# Fitting an antibody to a charged site on a Christensenella barrel protein

How does a binder grip a surface where glutamates and arginines crowd around a few hydrophobic side chains? It must cover the nonpolar atoms while leaving each charge a partner or access to water. That is the problem this site on the stress responsive A/B barrel domain protein from Christensenella poses for an antibody Fv. All structures and binding outcomes here are computed, with no measurements behind them.

Target sequence: MVRHIILWNIREEIAGVERVRVKEAMKRELEGLRGKIDGLLELEVVTRPLPSCNADVMLKSVFTDAQALADYIVHPEHKRVGQEFVRPVVCNRMCMDYEE

Starting antibody: VH: EVKLHQSGAELVNPGASVKISCKAPGYNPVLNYIEWVKQRPGHGLEWIGEIDLNTGNTNYNEKFKDKATFTADTSSNTAYMQLSSLTSDDSAVYYCAKNGPRYWGQGTTVTVSS VL: DIELTQSPSSMYASLGERVTITCKASQDINKYVNWFQQKPGKSPKTLIYHADKLMDGVPSRFSGSGSGQDYSLIISSLEFEDMGIYYCLQNASLPFTFGGGTKLELK

The predicted pose of the binder on its target:
Amino acid sequence: MVRHIILWNIREEIAGVERVRVKEAMKRELEGLRGKIDGLLELEVVTRPLPSCNADVMLKSVFTDAQALADYIVHPEHKRVGQEFVRPVVCNRMCMDYEE
Amino acid sequence: EVKLHQSGAELVNPGASVKISCKAPGYNPVLNYIEWVKQRPGHGLEWIGEIDLNTGNTNYNEKFKDKATFTADTSSNTAYMQLSSLTSDDSAVYYCAKNGPRYWGQGTTVTVSS
Amino acid sequence: DIELTQSPSSMYASLGERVTITCKASQDINKYVNWFQQKPGKSPKTLIYHADKLMDGVPSRFSGSGSGQDYSLIISSLEFEDMGIYYCLQNASLPFTFGGGTKLELK
């Protein structure tokens, strides 16, 4: 199995109640990919980090294998969600993929 | 730069209703709220409420929940605020605003004749 | 509701003078404050967001600072075009609320 972990910050021009709204939209739309993409086993978006954290949002996902992860990255639904709901509001992306 | 365009000034009778429009340029699938703000001389600025142009969801300031009604036309990215049962206290400049807000419309003056 | 107390309510200042306007919140707003300028008969123009971030096209003589409940707008060297009314706005929670305004007039 392959785990795919992403950490982001929310851009600084997004403030106040807006930050909660964009995080909720990211969670809804990214988690909505469940059941639409072959080989995607689990996907969760964490939006409420403890105050000690320097990241604002985390994606946690599990794939059957590395090919399933590669297919997910180019999948039209993943690209749409990324373009519309993620890239406009995030910065400082960090990625860790690993076998389990 | 985001430019919001509001409908023109209104002169209305007491007890009537008025509907103000606010056209926002651009589309944001993640964050597309329009804020409504009232400004009267001597009374400062008051947030009336907001509408999400994507979903139609609204949040009203409790003070205005029986005065203002928000609607939206998603296809034109336009918000509307209807003010009902107008009195002289409703004479003000009304602004729409966006993104926090950080961008403001030009304002719509409503004058309630007495 | 979060109350914003703005000081002073009005002031006179000379060209080139450093101007400081303050905004005190009734509770911690975690830097979720915007500052905007309004000239007579004109719509608001946002200068500062998130307490200390400058909007594009706003002159660098404007700056913001603060944390917790206490925030300031600073004009490092006053220009003629800076006359008008300045407001703070909190967007930490609904309802959004505004300071009472500070009228800045040239001596």

Numbering is sequential along each chain. Antibody residues are marked VH or VL, and all others belong to the target.

At the start, VH Pro29, VH Val30 and VH Leu31 cover a patch that includes target Val22, Phe85 and Val89. VH Glu50 forms a salt bridge with Arg21, and VL Lys53 forms one with Glu12. VL Tyr32 lies over Ala15 and Gly16, where a target loop enters a helix, while VL Leu94 and VL Phe96 meet Val17.

## Round 1: VL K53Y and VL L94Y

How should the VL K53Y, VL L94Y variant rank against the starting antibody in binding the target?

Prediction: Far below it.

VL Lys53 gives up the charge that pairs with target Glu12, and a bulkier ring replaces VL Leu94 beside Val17. Either could be costly, but the variant cannot be placed reliably on the target, so its contacts are unknown.

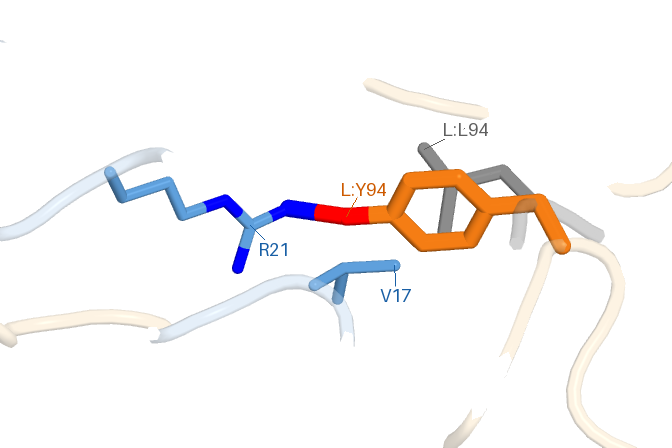
VL L94Y is shown with target Val17 and Arg21, with the old side chain gray, the new one orange and target residues blue. Dashes in these pictures mark polar contacts in a single prediction; the text goes by what most predictions agree on, which may be fewer bonds.

## Round 2: VH G100A and VL Y32R

What outcome do VH G100A and VL Y32R have for complex formation?

Prediction: It is disfavoured relative to the parent sequence, the best design so far.

VH Ala100 rests against target Glu18, where glycine offers a backbone hydrogen bond. VL Arg32 bonds to the backbone of Glu12 and Ile14, but puts a positive charge near Arg19, which the tyrosine contacts without repulsion. VL Asn91 also loses its backbone bond to Val17. These costs may outweigh the new bonds.

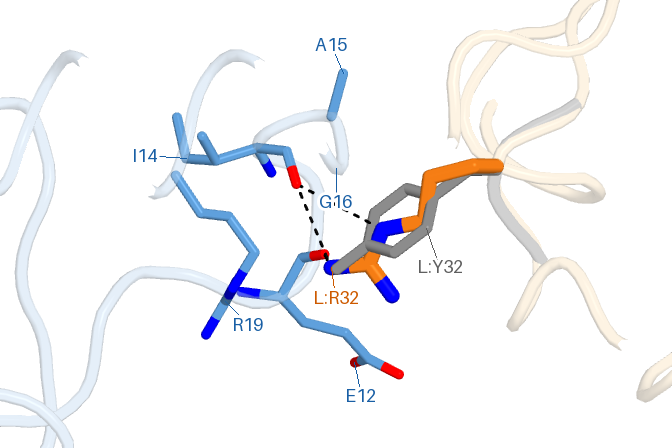
VL Y32R is shown with target Glu12, Ile14, Ala15, Gly16 and Arg19, with the parent laid onto the new pose.

## Round 3: VH N32P and VH R102L

Is binding increased, decreased or unchanged by VH N32P and VH R102L?

Prediction: Increased, and this variant becomes the parent sequence.

VH position 32 makes no lasting target contact before or after, and VH position 102 only grazes Glu13. Elsewhere, VL His50 gains a hydrogen bond to Glu12, while VH Leu31 and VL Tyr32 lose some packing. The contacts do not readily explain the gain, although proline may stiffen CDR-H1 in a useful shape.

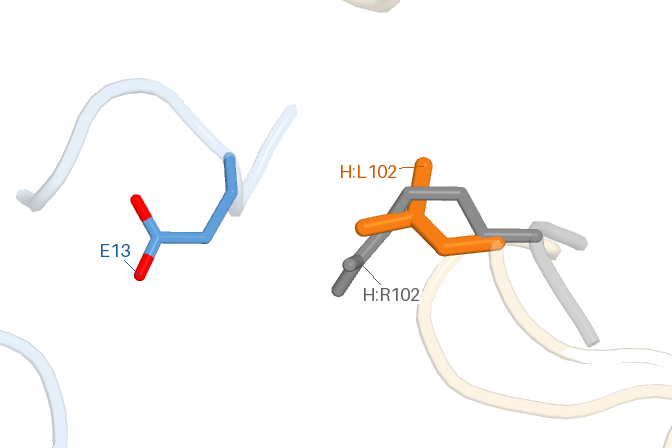
VH R102L is shown with target Glu13.

## Round 4: VH N59L and VH G100N

Are VH N59L and VH G100N likely to harm binding?

Prediction: Yes, they are likely harmful.

VH position 59 brushes target Arg21 with either side chain. VH Asn100 forms hydrogen bonds to Glu18 and the Glu13 backbone, where glycine has only a glancing contact with Glu18, but VL His50 loses its bond to Glu12. Polar groups must shed water to pair up, so the added bonds may not repay their cost.

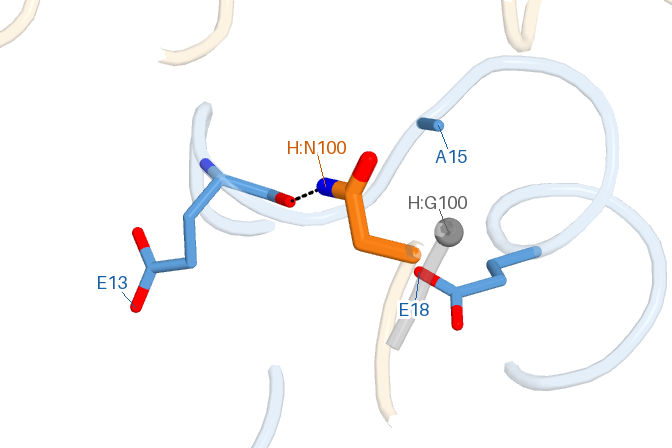
VH G100N is shown with target Glu13, Ala15 and Glu18.

## Round 5: VH G100A and VL Y32R

Would the current parent sequence keep, gain or lose binding with VH G100A and VL Y32R?

Prediction: It is likely to lose a great deal.

VH Ala100 again sits against target Glu18. VL Arg32 keeps the tyrosine's contact with Gly16, loses Ala15 and again approaches Arg19. Repulsion between the arginines is a plausible cause, though the alanine could share the blame.

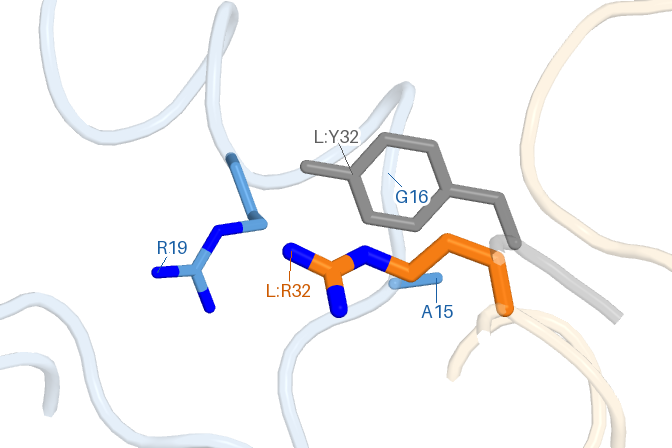
VL Y32R is shown with target Ala15, Gly16 and Arg19.

## Round 6: VH Y27H and VL L94Y

What do VH Y27H and VL L94Y do to affinity?

Prediction: They lower it sharply.

VH His27 loses the tyrosine's light touch on target Glu84. VL Tyr94 still covers Val17 and adds a hydrogen bond to Arg21, while VL His50 loses its bond to Glu12. These changes hardly account for so large a drop, but this is the second poor result for a pair containing VL Tyr94.

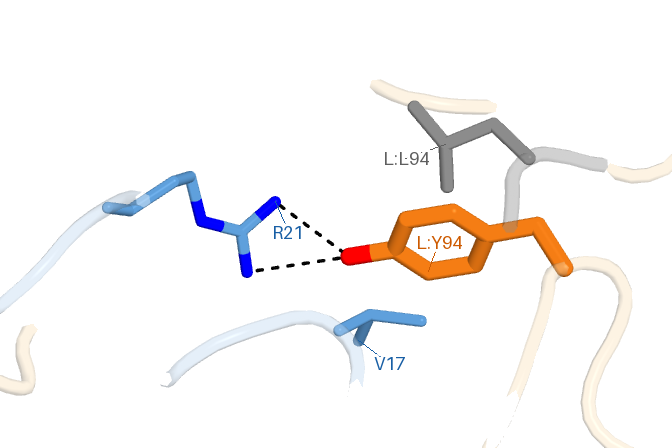
VL L94Y is shown with target Val17 and Arg21.

## Round 7: VH Y33F and VH N59D

Where should the VH Y33F, VH N59D variant rank against the parent sequence?

Prediction: Below it.

VH Phe33 lies against target Arg21 as the tyrosine does, without the hydroxyl. VH Asp59 forms no salt bridge with that arginine and loses even the asparagine's faint contact. At Glu12, a VL Lys53 salt bridge replaces the VL His50 hydrogen bond. No single cause stands out, but a nearby opposite charge evidently need not find a partner.

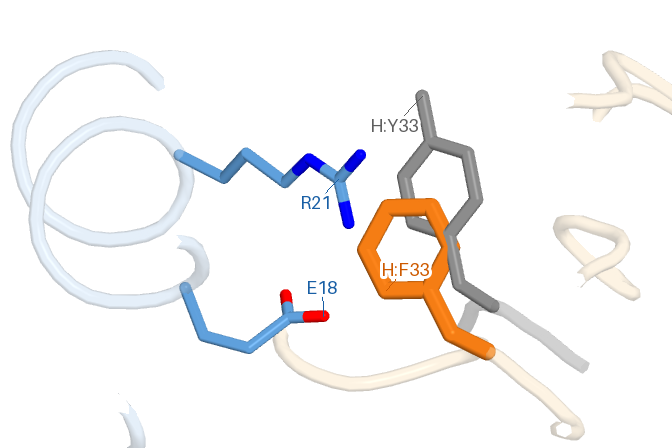
VH Y33F is shown with target Glu18 and Arg21.

## Round 8: VH E50W and VL Y32W

How does complex formation respond to VH E50W and VL Y32W?

Prediction: It is strongly disfavoured.

Tryptophan cannot reproduce the salt bridge from VH Glu50 to target Arg21, and a larger ring at VL position 32 may fit poorly over Ala15 and Gly16. No dependable model of this complex emerges, so both explanations rest on the parent's contacts.

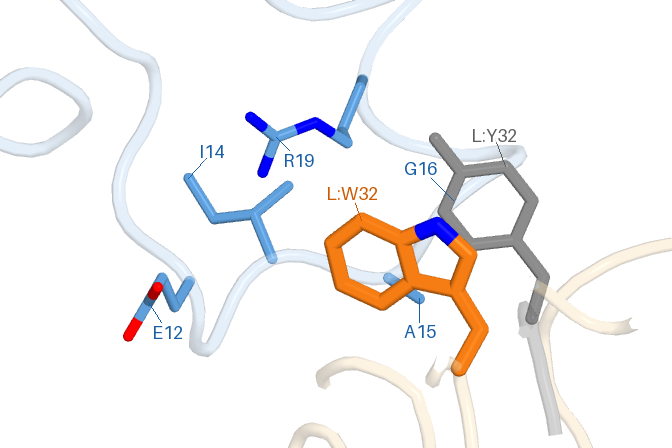
VL Y32W is shown with target Glu12, Ile14, Ala15, Gly16 and Arg19.

## Round 9: VH N99I and VL Y49N

Do VH N99I and VL Y49N leave binding increased, decreased or unchanged?

Prediction: Decreased.

VH Ile99 makes fuller contact with target Glu18 than asparagine does. However, the framework residue VL Tyr49 lies against Glu12 and Glu13, and its shorter replacement holds neither. Losing that broad ring from the target loop may cost more than the isoleucine adds.

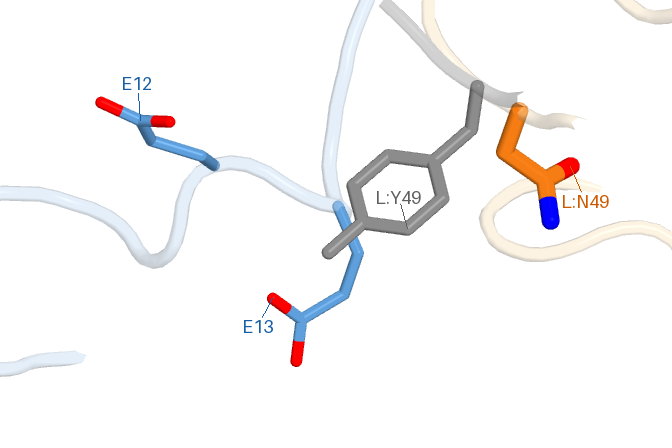
VL Y49N is shown with target Glu12 and Glu13.

## Round 10: VH E50M and VH L102Y

Is the combination of VH E50M and VH L102Y likely to hurt binding?

Prediction: Yes, severely.

Methionine is roughly as long as VH Glu50 but has no charge to offer target Arg21. The tyrosine adds bulk where VH Leu102 skims Glu13. As in round 8, the complex cannot be modelled with confidence, which suggests that the salt bridge matters, though neither round isolates it.

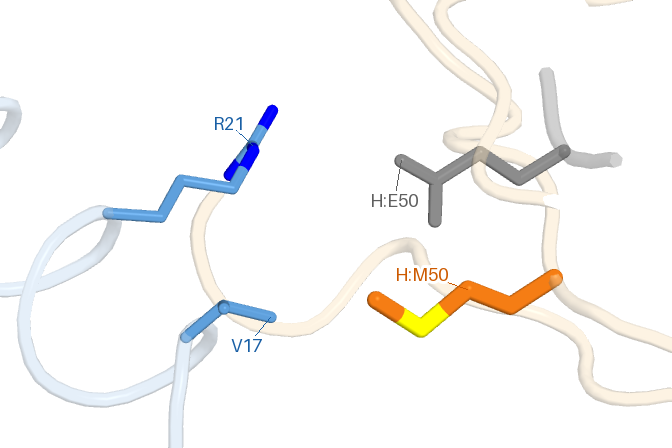
VH E50M is shown with target Val17 and Arg21.

## Round 11: VL A92G and VL F96Y

Should we expect the VL A92G, VL F96Y variant to keep, gain or lose binding?

Prediction: It is likely to gain, and it becomes the parent sequence.

VL Gly92 stays at the fringe of target Gly16 and Val17, and VL Tyr96 preserves the ring contact with Val17. VH Leu31 picks up Ile14. The added hydroxyl may suit the charged surroundings, or glycine may relax CDR-L3, but the contacts establish neither.

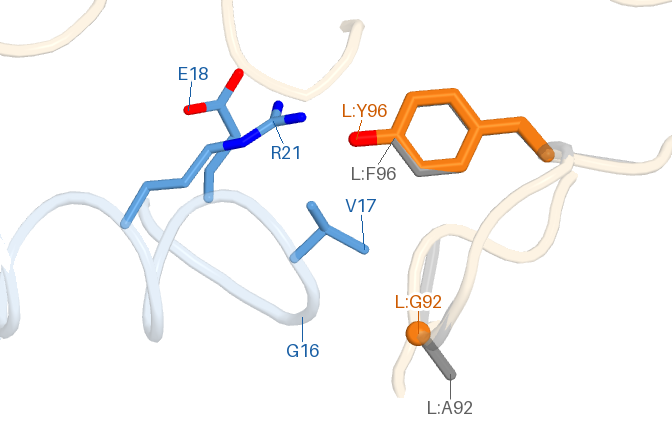
VL F96Y and VL A92G are shown with target Gly16, Val17, Glu18 and Arg21.

## Round 12: VH N99L and VL K31E

What happens to affinity with VH N99L and VL K31E?

Prediction: It rises, and both mutations join the parent sequence.

Neither old side chain holds the target. VH Leu99 just reaches Ala15, and VL Glu31 makes no lasting contact. Elsewhere, VH Val30 gains Pro88, and VH Leu31 gains Val22 and Val89. The benefit may therefore be indirect, with CDR-H1 settling more fully onto the hydrophobic patch.

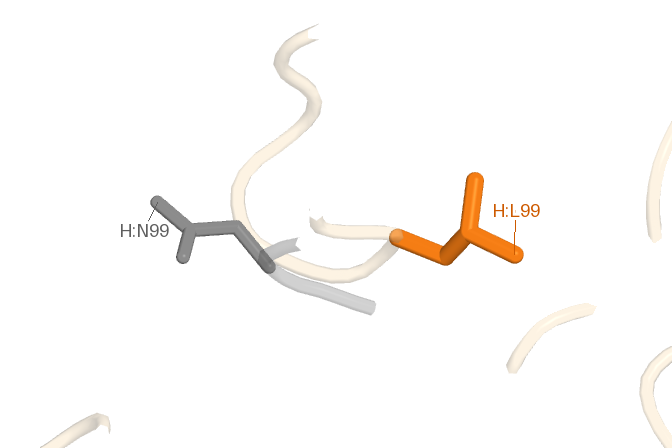
VH N99L is shown with no target residue close enough to be drawn.

## Round 13: VL S93E and VL Y96F

How does the VL S93E, VL Y96F variant rank against the parent sequence?

Prediction: Far below it.

VL position 93 still grazes target Val17, and the ring at VL position 96 still presses against it, so the contacts leave the drop unexplained. The new negative charge may be unwelcome near Glu18, or the hydroxyl introduced in round 11 may matter.

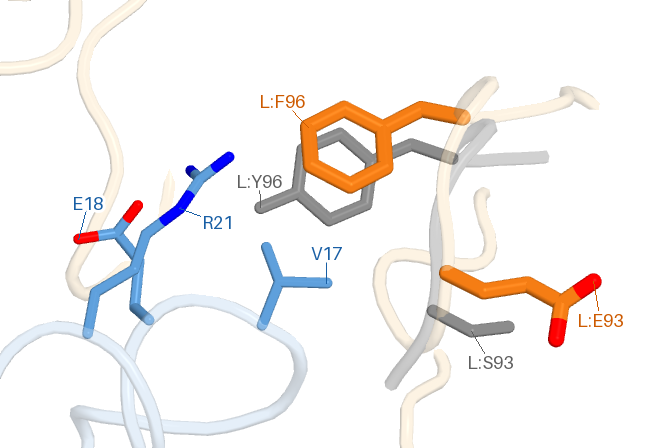
VL Y96F and VL S93E are shown with target Val17, Glu18 and Arg21.

## Round 14: VH V30P and VL H50N

What do you predict for complex formation with VH V30P and VL H50N?

Prediction: It is heavily disfavoured.

VH Val30 nestles among target Val22, Phe85, Pro88 and Val89. Proline gives up Val22 and Phe85, and the neighbouring VH Leu31 loses Val89. VL Asn50 bonds to the backbone of Glu12, a residue the histidine only brushes, but this probably cannot offset uncovering hydrophobic surface.

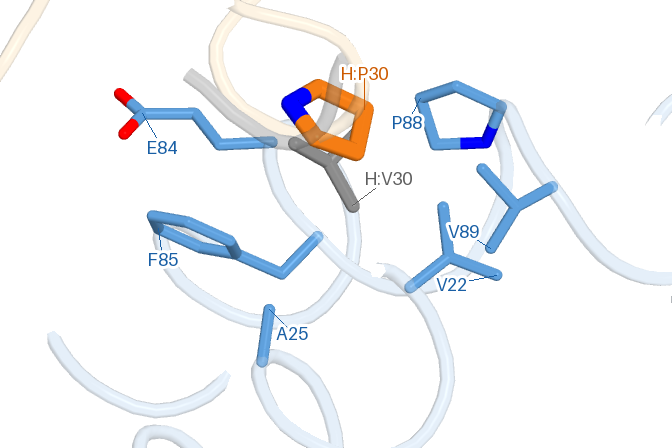
VH V30P is shown with target Val22, Ala25, Glu84, Phe85, Pro88 and Val89.

## Round 15: VH P29E and VL N91Y

Are VH P29E and VL N91Y likely to damage binding?

Prediction: Yes, badly.

VH Pro29 rests on target Glu84 and Phe85, so glutamate there could face both a like charge and a nonpolar ring. Tyrosine may crowd the spot where VL Asn91 meets Ala15. The variant's placement is too uncertain to confirm either idea.

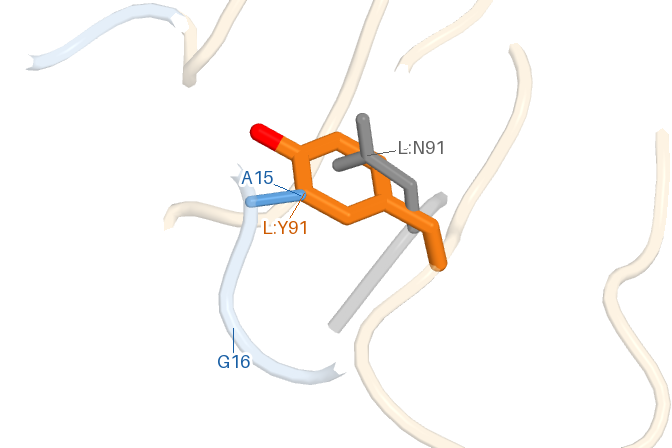
VL N91Y is shown with target Ala15 and Gly16, with the variant laid onto the parent's pose.

## Round 16: VH Y33Q and VL K53R

Is the VH Y33Q, VL K53R variant expected to keep, gain or lose binding?

Prediction: It is likely to lose a great deal.

VH Gln33 still touches target Arg21, but lacks the aromatic face that suits arginine's flat, charged end. VL Arg53 stays against Glu12 without the lysine's salt bridge. Either loss could matter, and keeping a charge does not guarantee keeping its pairing.

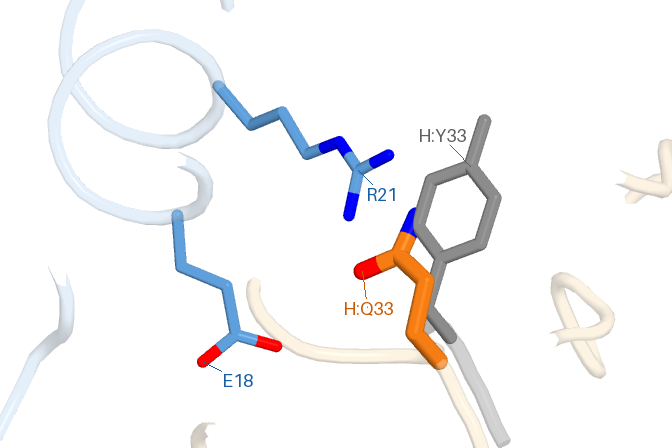
VH Y33Q is shown with target Glu18 and Arg21.

## Round 17: VL Y32M and VL Y96K

What do VL Y32M and VL Y96K do to affinity?

Prediction: They lower it.

VL Met32 retains target Gly16 but lets go of Ala15. VL Lys96 trades the ring contact on Val17 for a salt bridge with Glu18, and VH Gly100 gains a backbone bond to that glutamate. The aromatic packing appears to be worth more than these polar gains.

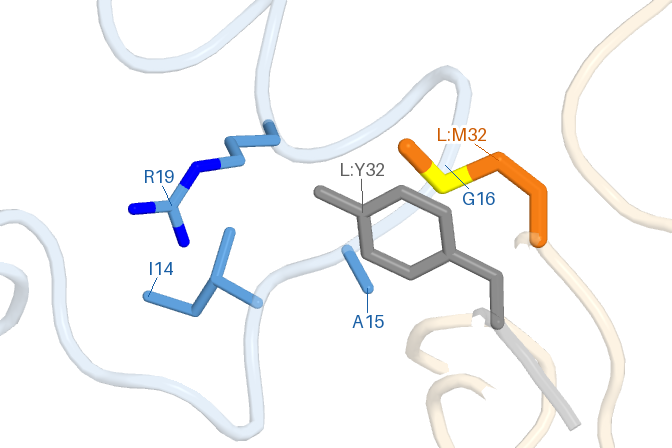
VL Y32M is shown with target Ile14, Ala15, Gly16 and Arg19.

## What this target wants from a binder

The best design comes from round 12 and is predicted to bind far better than the start. It carries VH N32P, N99L and R102L, with VL K31E, A92G and F96Y.

Final antibody: VH: EVKLHQSGAELVNPGASVKISCKAPGYNPVLPYIEWVKQRPGHGLEWIGEIDLNTGNTNYNEKFKDKATFTADTSSNTAYMQLSSLTSDDSAVYYCAKLGPLYWGQGTTVTVSS VL: DIELTQSPSSMYASLGERVTITCKASQDINEYVNWFQQKPGKSPKTLIYHADKLMDGVPSRFSGSGSGQDYSLIISSLEFEDMGIYYCLQNGSLPYTFGGGTKLELK

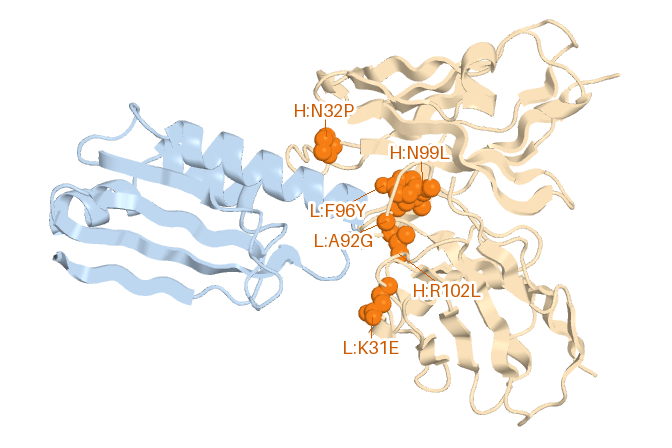
The whole final complex is shown with the target pale blue, the binder pale orange and side chains that differ from the start as orange spheres.

The predictions favour nonpolar residues at VH Pro29, VH Val30 and VH Leu31 over the target patch of Val22, Phe85, Pro88 and Val89. For Arg21 they favour an acid and an aromatic ring, supplied by VH Glu50 and VH Tyr33. They also favour VL Tyr49 and VL Lys53 at the Glu12 loop, VL Tyr32 and the compact VL Asn91 at Ala15, and VL Leu94 and VL Tyr96 around Val17.

Because the mutations come in pairs, each preference is an inference. Variants fare worse when they remove the acid facing Arg21, place like charges near Arg19 or Glu84, strip away contacting rings, or enlarge VH Gly100 or VL Leu94. The predictions favour preserving the chemistry of the central contacts while adjusting the loop residues around them.